The target, a ChrR-like cupin domain-containing protein from Thiomonas, offers the binder a patch made of strands and the loops that join them. Part of it is hydrophobic and aromatic, with tyrosine, tryptophan and proline side by side. Another part is charged, mostly acidic, with one arginine set among the glutamates. Small glycine and serine residues lie between the two. The binder is a 64-residue minibinder that lays two of its helices, helix 2 and helix 3, across this patch.

Target sequence: MYSPLALNLAEISTNPDSLTWEAHDSIGRKGTRIHRLFQSEKLGQQVALVHCAPGSYAQSHFHEGHESFYVLEGCFEDESGRYGKGQLVVYPPGSQHSWSCPEGALIYVVWGGPVSARNKN

Starting binder sequence: SLFERELARLANPRTFRRLMRMYRRAERATAKYSPGEQREILRSFEDYLEHRAREIRAEEEAAQ

This is the structural model for those sequences.
């Protein structure tokens, strides 16, 4: 028997330190922490919350599966625009983009497949 | 500043204004940190913006 994971994102948005966060920085990505809710090792799927500090960014990288961002707090910026609280952004499979959060953000993220650095053509 | 001059050299005017607007928002949002912390964050963000400006220029050149 299994049970679903259920969270109150509104409560988390007002008190993100109620969760434990891991560093999510890598080459080309700075200022981010992650709280993973689900991770599929074989399929590369993930469900997570990402905390982006002010001045955070990610240089261009490739997504084999879709990527969905739901902005819980703050603003997220990419080549296409700025997205604020309550907006959902979905990038189709095979997308490659950069992003930044100059003012910071808290984002609910779903990755539908593996994510790799841009030098993995 | 040196960053502003370098960014102006790298980017066309439209891109320069967009990236500088991003920088000013980050500068404002990090003013709450100590001066040393803010400087480190902004220096890293400056490097990112310069890298981004070079990427945009290369994409524009490759598209032509």
């Amino acid at each position: 028997m299994y049970s679903p994971l259920a969270l109150n994102l509104a409560e988390i948005s007002t008190n993100p330190d109620s969760l434990t966060w891991e560093a999510h920085d890598s080459i080309g990505r700075k200022g981010t922490r992650i709280h993973r809710l689900f991770q599929s090792e074989k399929l590369g799927q993930q469900v997570a919350l990402v905390h982006c500090a002010p001045g955070s960014y990610a240089q261009s990288h490739f997504h084999e599966g879709h990527e969905s961002f739901y902005v819980l707090e703050g603003c997220f910026e990419d080549e296409s625009g700025r997205y604020g609280k309550g907006q959902l952004v979905v990038y189709p499979p095979g997308s490659q983009h950069s992003w930044s959060c100059p003012e910071g953000a808290l984002i609910y993220v779903v990755w539908g497949g593996p994510v790799s650095a841009r030098n993995k053509n | 500043s040196l960053f502003e001059r370098e960014l102006a050299r790298l980017a066309n005017p439209r891109t320069f204004r967009r990236l500088m607007r991003m920088y000013r928002r980050a500068e404002r949002a990090t003013a709450k940190y100590s001066p040393g912390e803010q400087r480190e964050i902004l220096r890293s963000f400056e490097d990112y913006l310069e890298h981004r400006a070079r990427e945009i220029r290369a994409e524009e050149e490759a598209a032509q």

On the target, Gly55, Tyr57, Trp99 and Ser100 lie in strands, while Pro54, Gln59 and Pro102 lie in loops. The charged side includes Glu77, Glu79, Arg82 and Glu103. In the starting model, binder helix 2 runs near the prolines and Glu77, and helix 3 covers Tyr57, Gln59 and Ser100. Everything here, from the structures to the effects on binding, is computed, and nothing has been measured.

Each mutant below is made from the parent sequence, meaning the best design so far, and is compared with it.

## Tyr48Ser with Arg52Lys

What happens when two neighbors on helix 3 both become smaller or simpler, Tyr48Ser and Arg52Lys?

Prediction: the pair is strongly deleterious, so the parent sequence stays. In the parent, Tyr48 lies against target Tyr57, Gln59 and Ser100 and hydrogen-bonds to the backbone of Trp99, while Arg52 forms a salt bridge with Glu79 and a hydrogen bond to Ser98. The mutant has no reliable modelled pose, so its new contacts can't be read. Serine's loss of the aromatic ring is a likely contributor, though the lysine swap may share the blame.

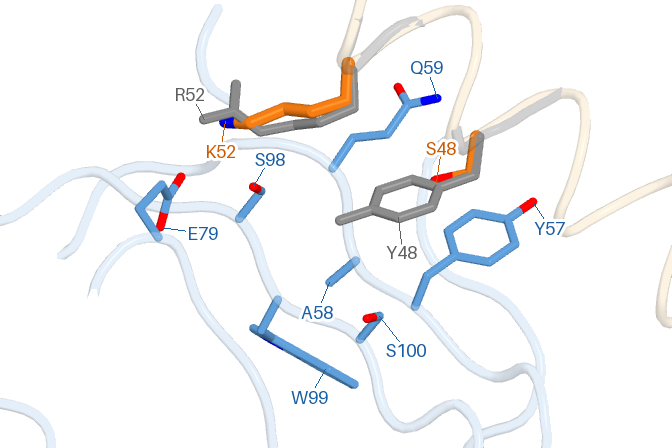
Tyr48Ser and Arg52Lys laid onto the earlier design's pose, with the old side chains gray, the new ones orange and the target's residues, including Tyr57, Glu79 and Trp99, blue. In every panel, a dashed line is a polar contact in that particular model; some don't hold up in repeat predictions, and the text doesn't count them.

## Tyr48Phe

What if Tyr48 on helix 3 keeps its ring and loses only its hydroxyl, as Tyr48Phe?

Prediction: this swap scores above the parent sequence and is carried forward. Phe48 still lies against target Tyr57, Gln59 and Ser100, but the hydrogen bond to the backbone of Trp99 is gone. The ring probably matters more here than the hydroxyl, which may cost more to bury than its hydrogen bond returns.

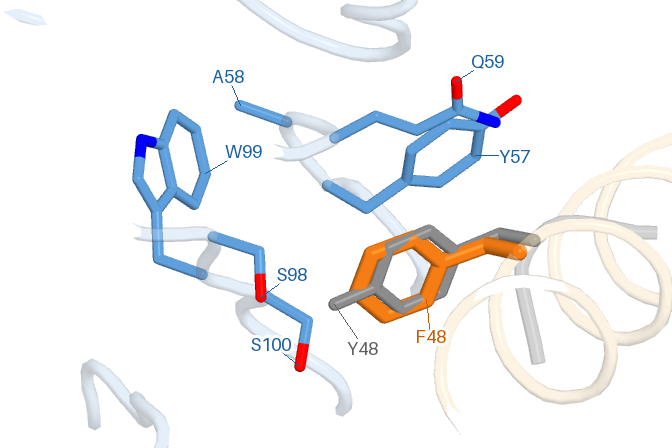
Tyr48Phe beside target residues Tyr57, Gln59, Trp99 and Ser100.

## Phe45Leu with Glu55Asp

Can helix 3 take a smaller hydrophobic residue at Phe45Leu, along with the shorter acid of Glu55Asp?

Prediction: binding is expected to weaken greatly, and the parent sequence stays. Phe45 had rested on target Gly55, Tyr57, Ser100 and Pro102; Leu45 only grazes the first two. Asp55 gains a salt bridge with target Arg118, and binder residues Arg18 and Met22 find new contacts at Glu77, but Phe48 loses Ser100 and His51 loses Gln59. Leucine probably covers too little of this surface, although the two swaps aren't separated.

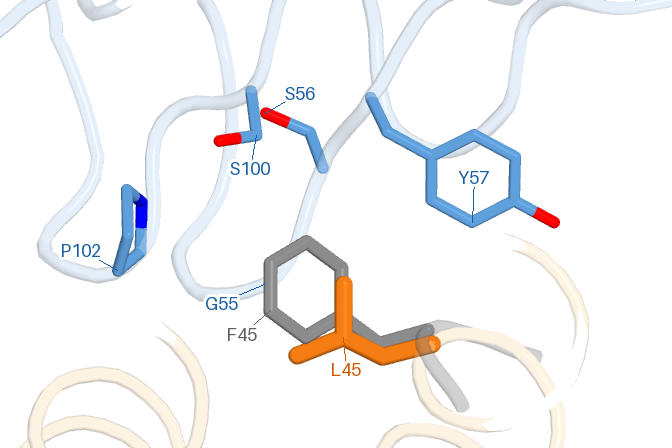
Phe45Leu beside target residues Gly55, Tyr57, Ser100 and Pro102.

## His51Leu with Glu55Tyr

Further along helix 3, do the greasier His51Leu and the bulkier Glu55Tyr help?

Prediction: the double mutant is deleterious, by a plain rather than a large margin, and isn't kept. Leu51 holds the same contact with target Gln59 that His51 had. Tyr55 finds no lasting partner, where Glu55 had only brushed Ser60 and Ser98. Binder Arg18 and Arg52 even gain hydrogen bonds to the backbones of Glu79 and Ser98. The contacts don't account for the drop.

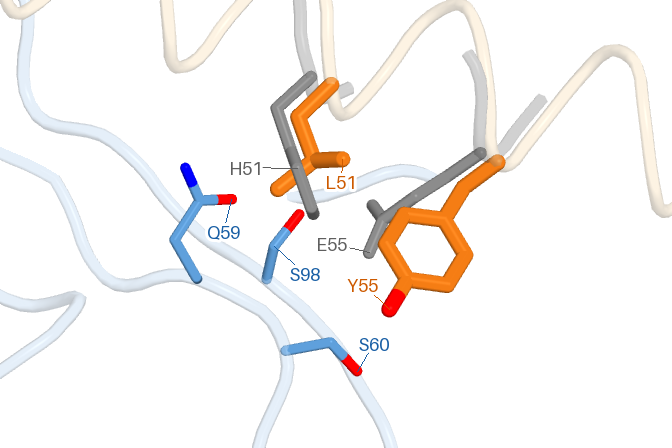
His51Leu and Glu55Tyr beside target residues Gln59, Ser60 and Ser98.

## Phe45Met with Arg52Ala

Would a flexible hydrophobic chain do at position 45, as Phe45Met, if Arg52Ala also removes a charge from helix 3?

Prediction: the pair scores far below the parent sequence, which remains in place. Phe45 had covered target Gly55, Tyr57, Ser100 and Pro102, and Arg52 had paired with Glu79. The model of the mutant is too uncertain to show what replaces them. Alanine cannot make that salt bridge, which may be part of the cost, but the methionine swap is just as open to suspicion.

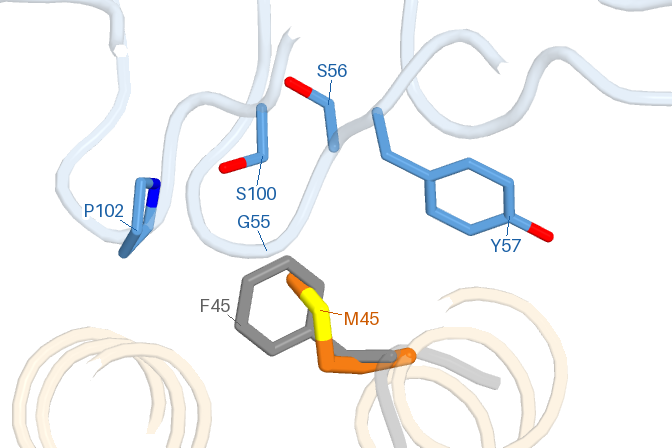
Phe45Met beside target residues Gly55, Tyr57, Ser100 and Pro102.

## Phe48Val with His51Tyr

Can a branched aliphatic residue, Phe48Val, replace the ring on helix 3 while His51Tyr adds one nearby?

Prediction: this mutant is strongly deleterious and is dropped. Phe48 had lain against target Tyr57, Gln59 and Ser100, and His51 against Gln59. Neither new side chain can be placed with confidence. Valine is smaller than phenylalanine and not aromatic, so it probably fills the Tyr57 region poorly; what Tyr51 adds or costs is unclear.

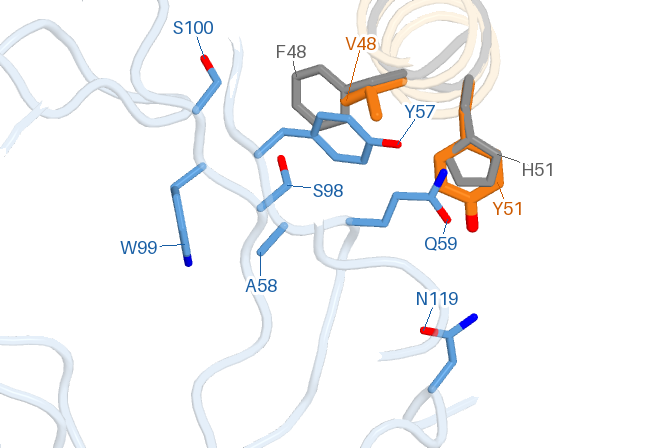
Phe48Val and His51Tyr laid onto the earlier design's pose, near target residues Tyr57, Gln59, Ser100 and Asn119.

## Arg25Tyr with Phe48Leu

What if helix 2 trades a charge for a ring, Arg25Tyr, while helix 3 trades a ring for an aliphatic chain, Phe48Leu?

Prediction: binding is expected to weaken greatly, so the parent sequence holds. Arg25 forms salt bridges with target Glu77 and Glu103, despite having the like-charged Arg82 close by. Phe48 covers Tyr57, Gln59 and Ser100. No dependable pose emerges for the mutant. Tyrosine can't replace the positive charge and leucine can't replace the ring, and either loss could matter.

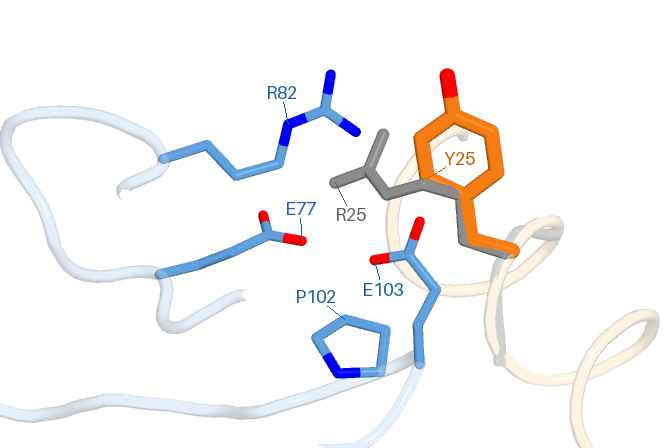
Arg25Tyr laid onto the earlier design's pose, near target residues Glu77, Arg82, Pro102 and Glu103.

## Arg25Tyr with Ile41Arg

Does Arg25Tyr fare differently when Phe48 is left alone and Ile41Arg puts a charge on helix 3 instead?

Prediction: no, this pair too lands far below the parent sequence, and nothing is carried forward. The salt bridges from Arg25 to target Glu77 and Glu103 are again at stake, while Ile41 had only light contact with Pro54 and Gly55. The mutant's pose is unreliable. Losing the charge at 25 is a reasonable suspect, but neither pairing tests it alone.

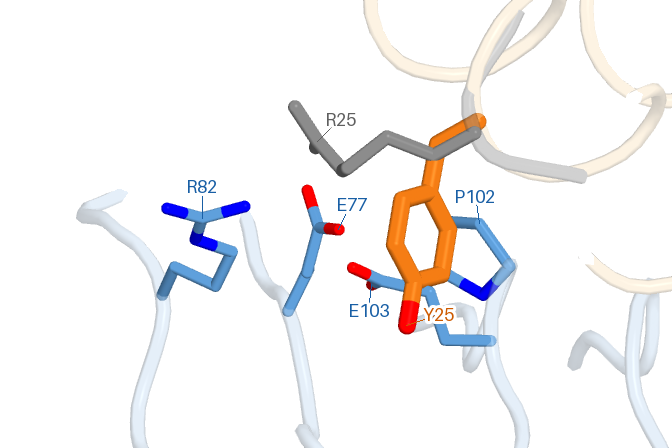
Arg25Tyr laid onto the earlier design's pose, near target residues Glu77, Arg82, Pro102 and Glu103.

## Ser44Ile

What does a larger, greasy side chain do on helix 3 at Ser44Ile?

Prediction: this single swap is strongly deleterious, and the parent sequence keeps its serine. Ser44 hydrogen-bonds to target Tyr57. Isoleucine's side chain can't form that bond and is considerably bulkier, so lost polarity, crowding or both may be responsible. The modelled pose is too unsure to choose between them.

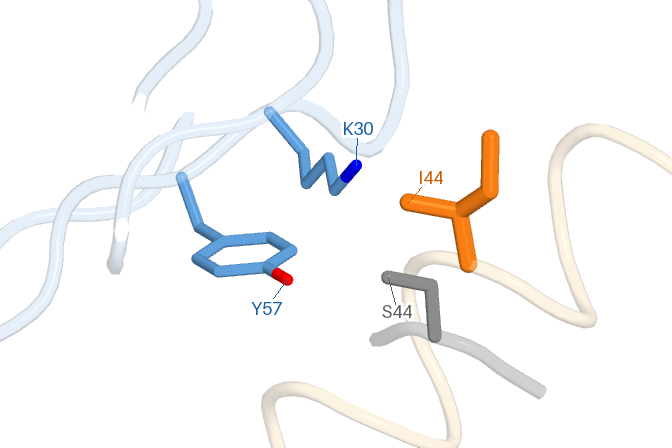
Ser44Ile beside target residues Lys30 and Tyr57.

## Ala26Val with Arg52Asn

Can helix 2 use slightly more bulk, Ala26Val, while Arg52Asn gives helix 3 a shorter, neutral side chain?

Prediction: the pair is beneficial, and both swaps join the parent sequence. Ala26 touched target Pro102; Val26 reaches Gly55 as well. Asn52 gives up the salt bridge with Glu79 and hydrogen-bonds to Ser98. Arg25 picks up contact with Pro102 as Phe45 loses it. The extra hydrophobic surface of valine is a plausible source of the gain, but the pair leaves the credit unassigned.

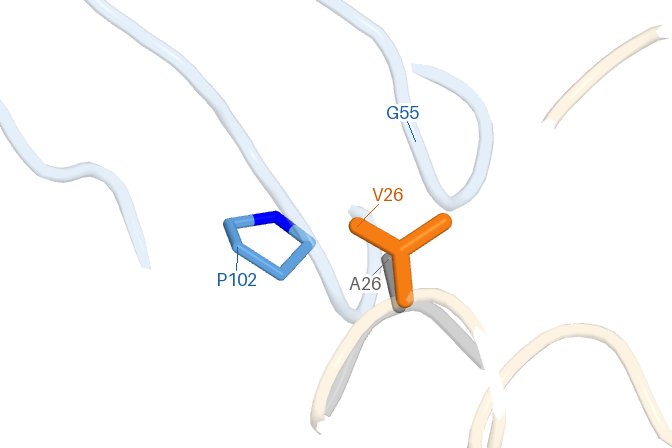
Ala26Val beside target residues Gly55 and Pro102.

## Phe48Asn with Glu55Phe

What if helix 3 swaps a ring for a polar group, Phe48Asn, and gains a ring further along, Glu55Phe?

Prediction: the double mutant scores far below the parent sequence and is set aside. Phe48 had lain on target Tyr57, Gln59 and Ser100, while Glu55 only skimmed Ser60. The new contacts can't be trusted. Asparagine is small and polar, a probable mismatch beside Tyr57, though the part played by Phe55 is unknown.

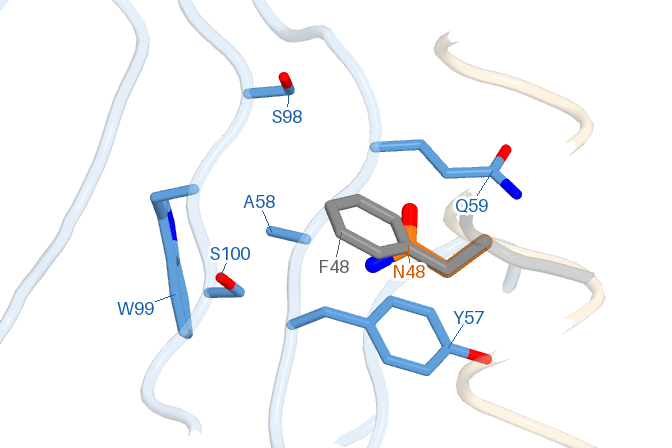
Phe48Asn laid onto the earlier design's pose, near target residues Tyr57, Gln59, Trp99 and Ser100.

## Val26Phe

If valine fits on helix 2, does the much larger Val26Phe fit too?

Prediction: it is strongly deleterious, so Val26 stays in the parent sequence. Val26 sits against target Gly55 and Pro102, and the phenylalanine version yields no trustworthy pose. Size is the likely problem: the space that holds valine may not hold a full aromatic ring.

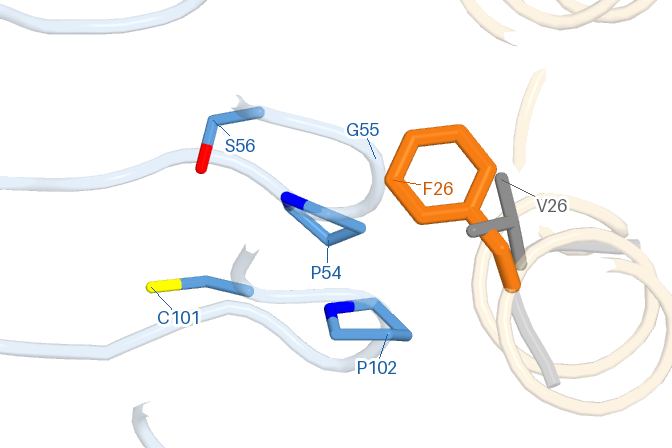
Val26Phe laid onto the earlier design's pose, near target residues Pro54, Gly55, Cys101 and Pro102.

## Gly36Ala

What does a single added methyl group do at the glycine of helix 3, in Gly36Ala?

Prediction: the swap is neutral, and the parent sequence is left unchanged. Neither Gly36 nor Ala36 has a lasting contact with the target. A small change away from the interface would be expected to matter little to binding.

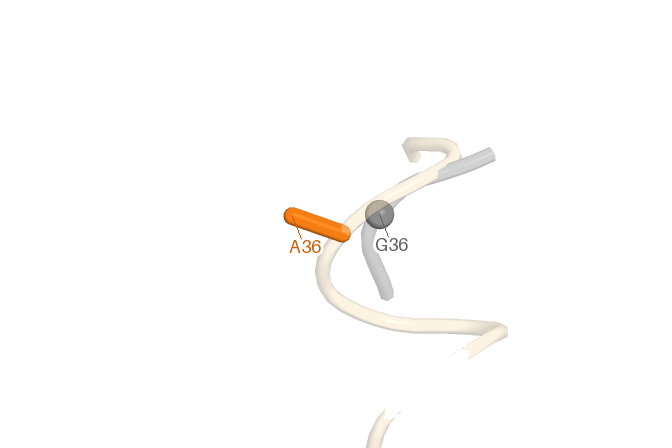
Gly36Ala, with no target residue close enough to be drawn.

## Met22Lys with Asn52Arg

Can positive charge help on both helices, with Met22Lys on helix 2 and Asn52Arg restoring the original residue on helix 3?

Prediction: this pair is expected to strengthen binding, and both swaps are carried forward. Met22 had lain against target Glu77; Lys22 forms a salt bridge with it and also touches Pro102. Arg52 exchanges the hydrogen bond to Ser98 for a salt bridge with Glu79. Placing positive charges opposite acidic residues probably helps, though the two contributions can't be told apart.

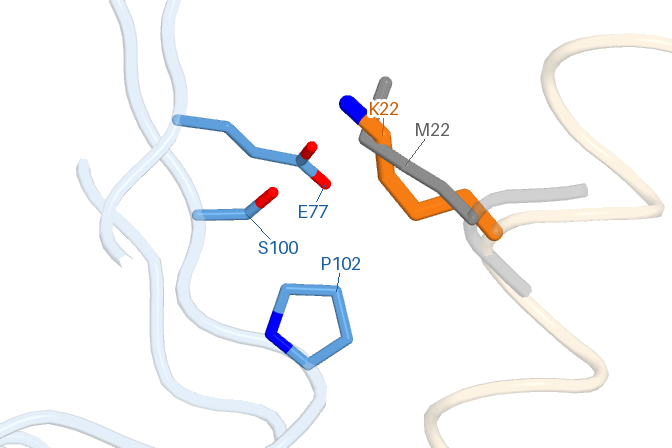
Met22Lys beside target residues Glu77, Ser100 and Pro102.

## Thr30His

Does a larger, ring-bearing side chain suit helix 2 at Thr30His?

Prediction: this lone swap is strongly deleterious, and Thr30 remains. Oddly, His30 keeps threonine's contact with target Pro54 and adds a hydrogen bond to its backbone. Elsewhere, binder Ser44 gains contact with target Lys30 and Arg52 with Glu79, while Ala29 loses Glu103. That one loss seems too small to explain so large a drop.

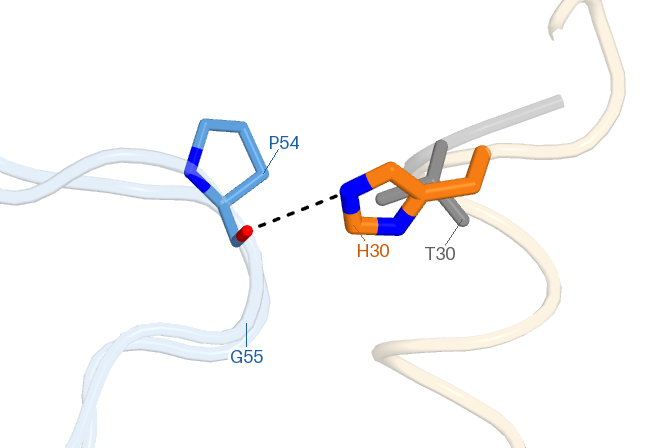
Thr30His beside target residues Pro54 and Gly55.

## Arg25Gln with Phe45Tyr

What if Arg25Gln removes a charge from helix 2 while Phe45Tyr adds a hydroxyl to helix 3?

Prediction: the pair is deleterious, clearly but not drastically, and the parent sequence stands. Gln25 keeps contact with target Pro102 but loses the salt bridges with Glu77 and Glu103. Tyr45 holds Phe45's contacts with Gly55, Tyr57 and Ser100 and adds a hydrogen bond to Ser100. Lys22 comes away from Pro102. The missing charge is the more visible loss, but the tyrosine isn't cleared.

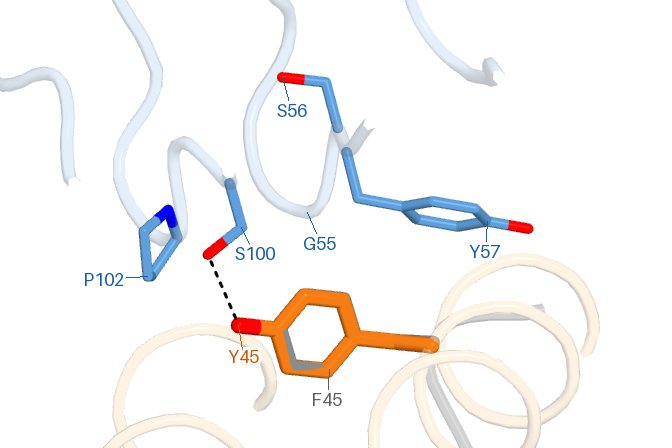
Phe45Tyr beside target residues Gly55, Tyr57, Ser100 and Pro102.

## Arg25Glu with Tyr33Phe

What follows when Arg25Glu reverses the charge on helix 2 and Tyr33Phe makes the nearby loop greasier?

Prediction: binding is expected to weaken greatly, and neither swap is kept. Glu25 has no steady partner where Arg25 had paired with target Glu77 and Glu103. Phe33 does settle on Pro54 and Glu103, and binder Lys32 gains a salt bridge with Glu103, but the whole binder shifts and Val26 loses Gly55. Repulsion between Glu25 and the acidic target residues is a likely cause, within a mixed result.

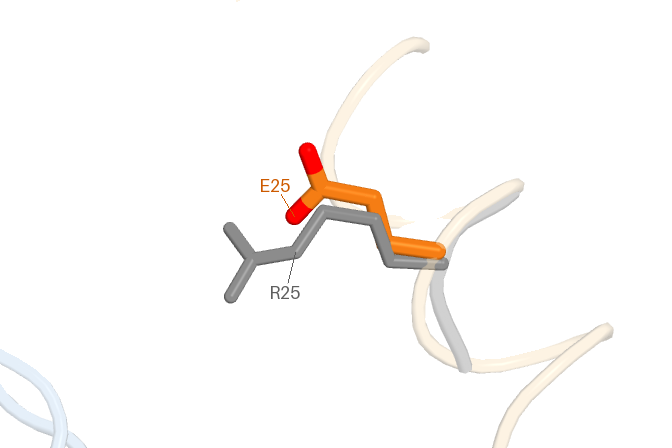
Arg25Glu, with the old binder laid onto the new pose and no target residue close enough to be drawn.

## Phe48Ile with Arg52Met

Can two uncharged, non-aromatic side chains, Phe48Ile and Arg52Met, serve on helix 3?

Prediction: the mutant falls far below the parent sequence and goes no further. Phe48's contacts with target Tyr57, Gln59 and Ser100 and Arg52's salt bridge with Glu79 are both put at risk, and the new pose is too uncertain to show what survives. Isoleucine lacks the ring and methionine the charge; the pair doesn't say which loss weighs more.

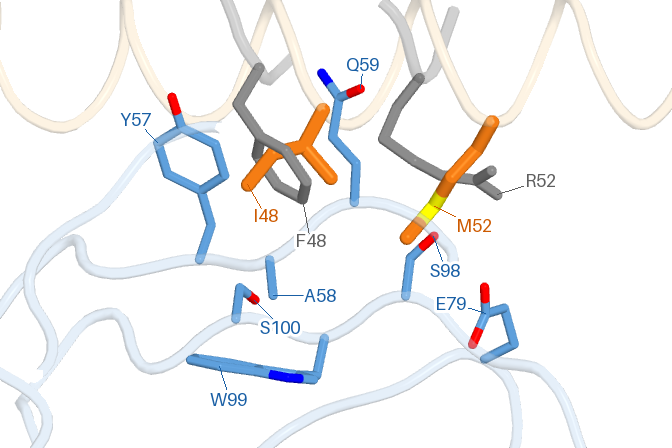
Phe48Ile and Arg52Met beside target residues Tyr57, Glu79, Ser98 and Ser100.

## Arg28Met with Phe45Met

Does methionine at position 45 do better beside Arg28Met on helix 2 than it did beside Arg52Ala?

Prediction: it doesn't; this pair is also strongly deleterious, and the parent sequence is unchanged. Residue 28 has no steady target contact before or after. Met45 touches target Gly55, Tyr57, Ser100 and also Pro102, so its own contacts look sound. However, Arg25 loses its salt bridge with Glu103, and Lys22 loses Pro102. Those losses may contribute, but they don't fully explain the size of the drop.

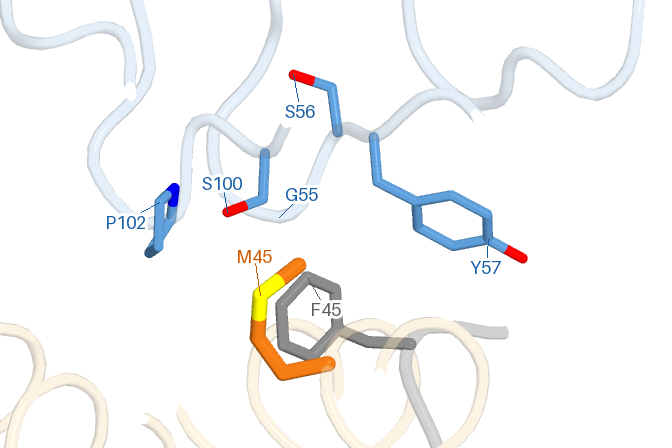
Phe45Met beside target residues Gly55, Tyr57, Ser100 and Pro102.

## The final sequence

The best design overall is the parent sequence left by Met22Lys with Asn52Arg. It differs from the start by Met22Lys, Ala26Val and Tyr48Phe, with Arg52 back in its original form, and is predicted to bind far better than the starting design.

Final binder sequence: SLFERELARLANPRTFRRLMRKYRRVERATAKYSPGEQREILRSFEDFLEHRAREIRAEEEAAQ

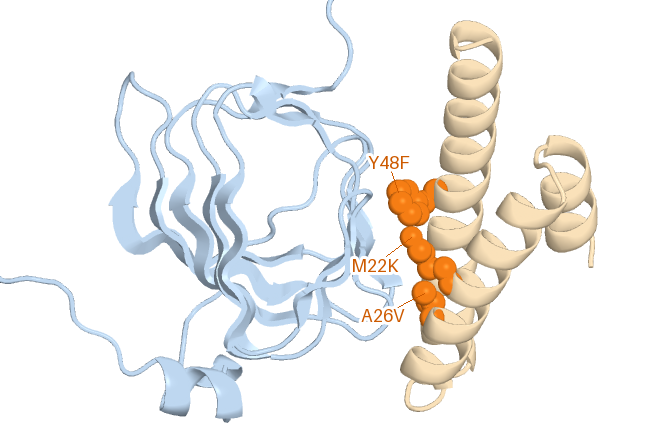
The whole final complex, with the target pale blue, the binder pale orange and the side chains that differ from the start shown as orange spheres.

## What this target wants from a binder

The predictions favor an aromatic, hydrophobic center on helix 3. Position 48, against target Tyr57, Gln59 and Ser100, is best as phenylalanine: it beats tyrosine in a direct test, and every mutant with a smaller or non-aromatic residue there does far worse, though always alongside a second swap. Phe45 is also worth keeping, since leucine, methionine and tyrosine all appear in losing pairs. Next to them, Ser44 should stay small and polar to suit Tyr57.

Around that center, the predictions favor positive charge facing the target's glutamates. Arg25 pairs with Glu77 and Glu103, and each pair that replaces it scores lower. Lys22 faces Glu77 and Arg52 faces Glu79, both in the best design. Position 52 is less settled, because asparagine also appears in a winning pair.

On helix 2, size needs care. Valine at 26 suits Gly55 and Pro102, while phenylalanine there is strongly disfavored. Thr30 near Pro54 is best left alone, even though the contacts don't show why histidine fails. His51 has no better replacement so far, but it was only changed together with other residues.

The things to avoid are bulk at positions 26 and 44, loss of the ring at 48, and negative charge facing the acidic patch. New contacts alone are a poor guide, since several losing mutants gain some.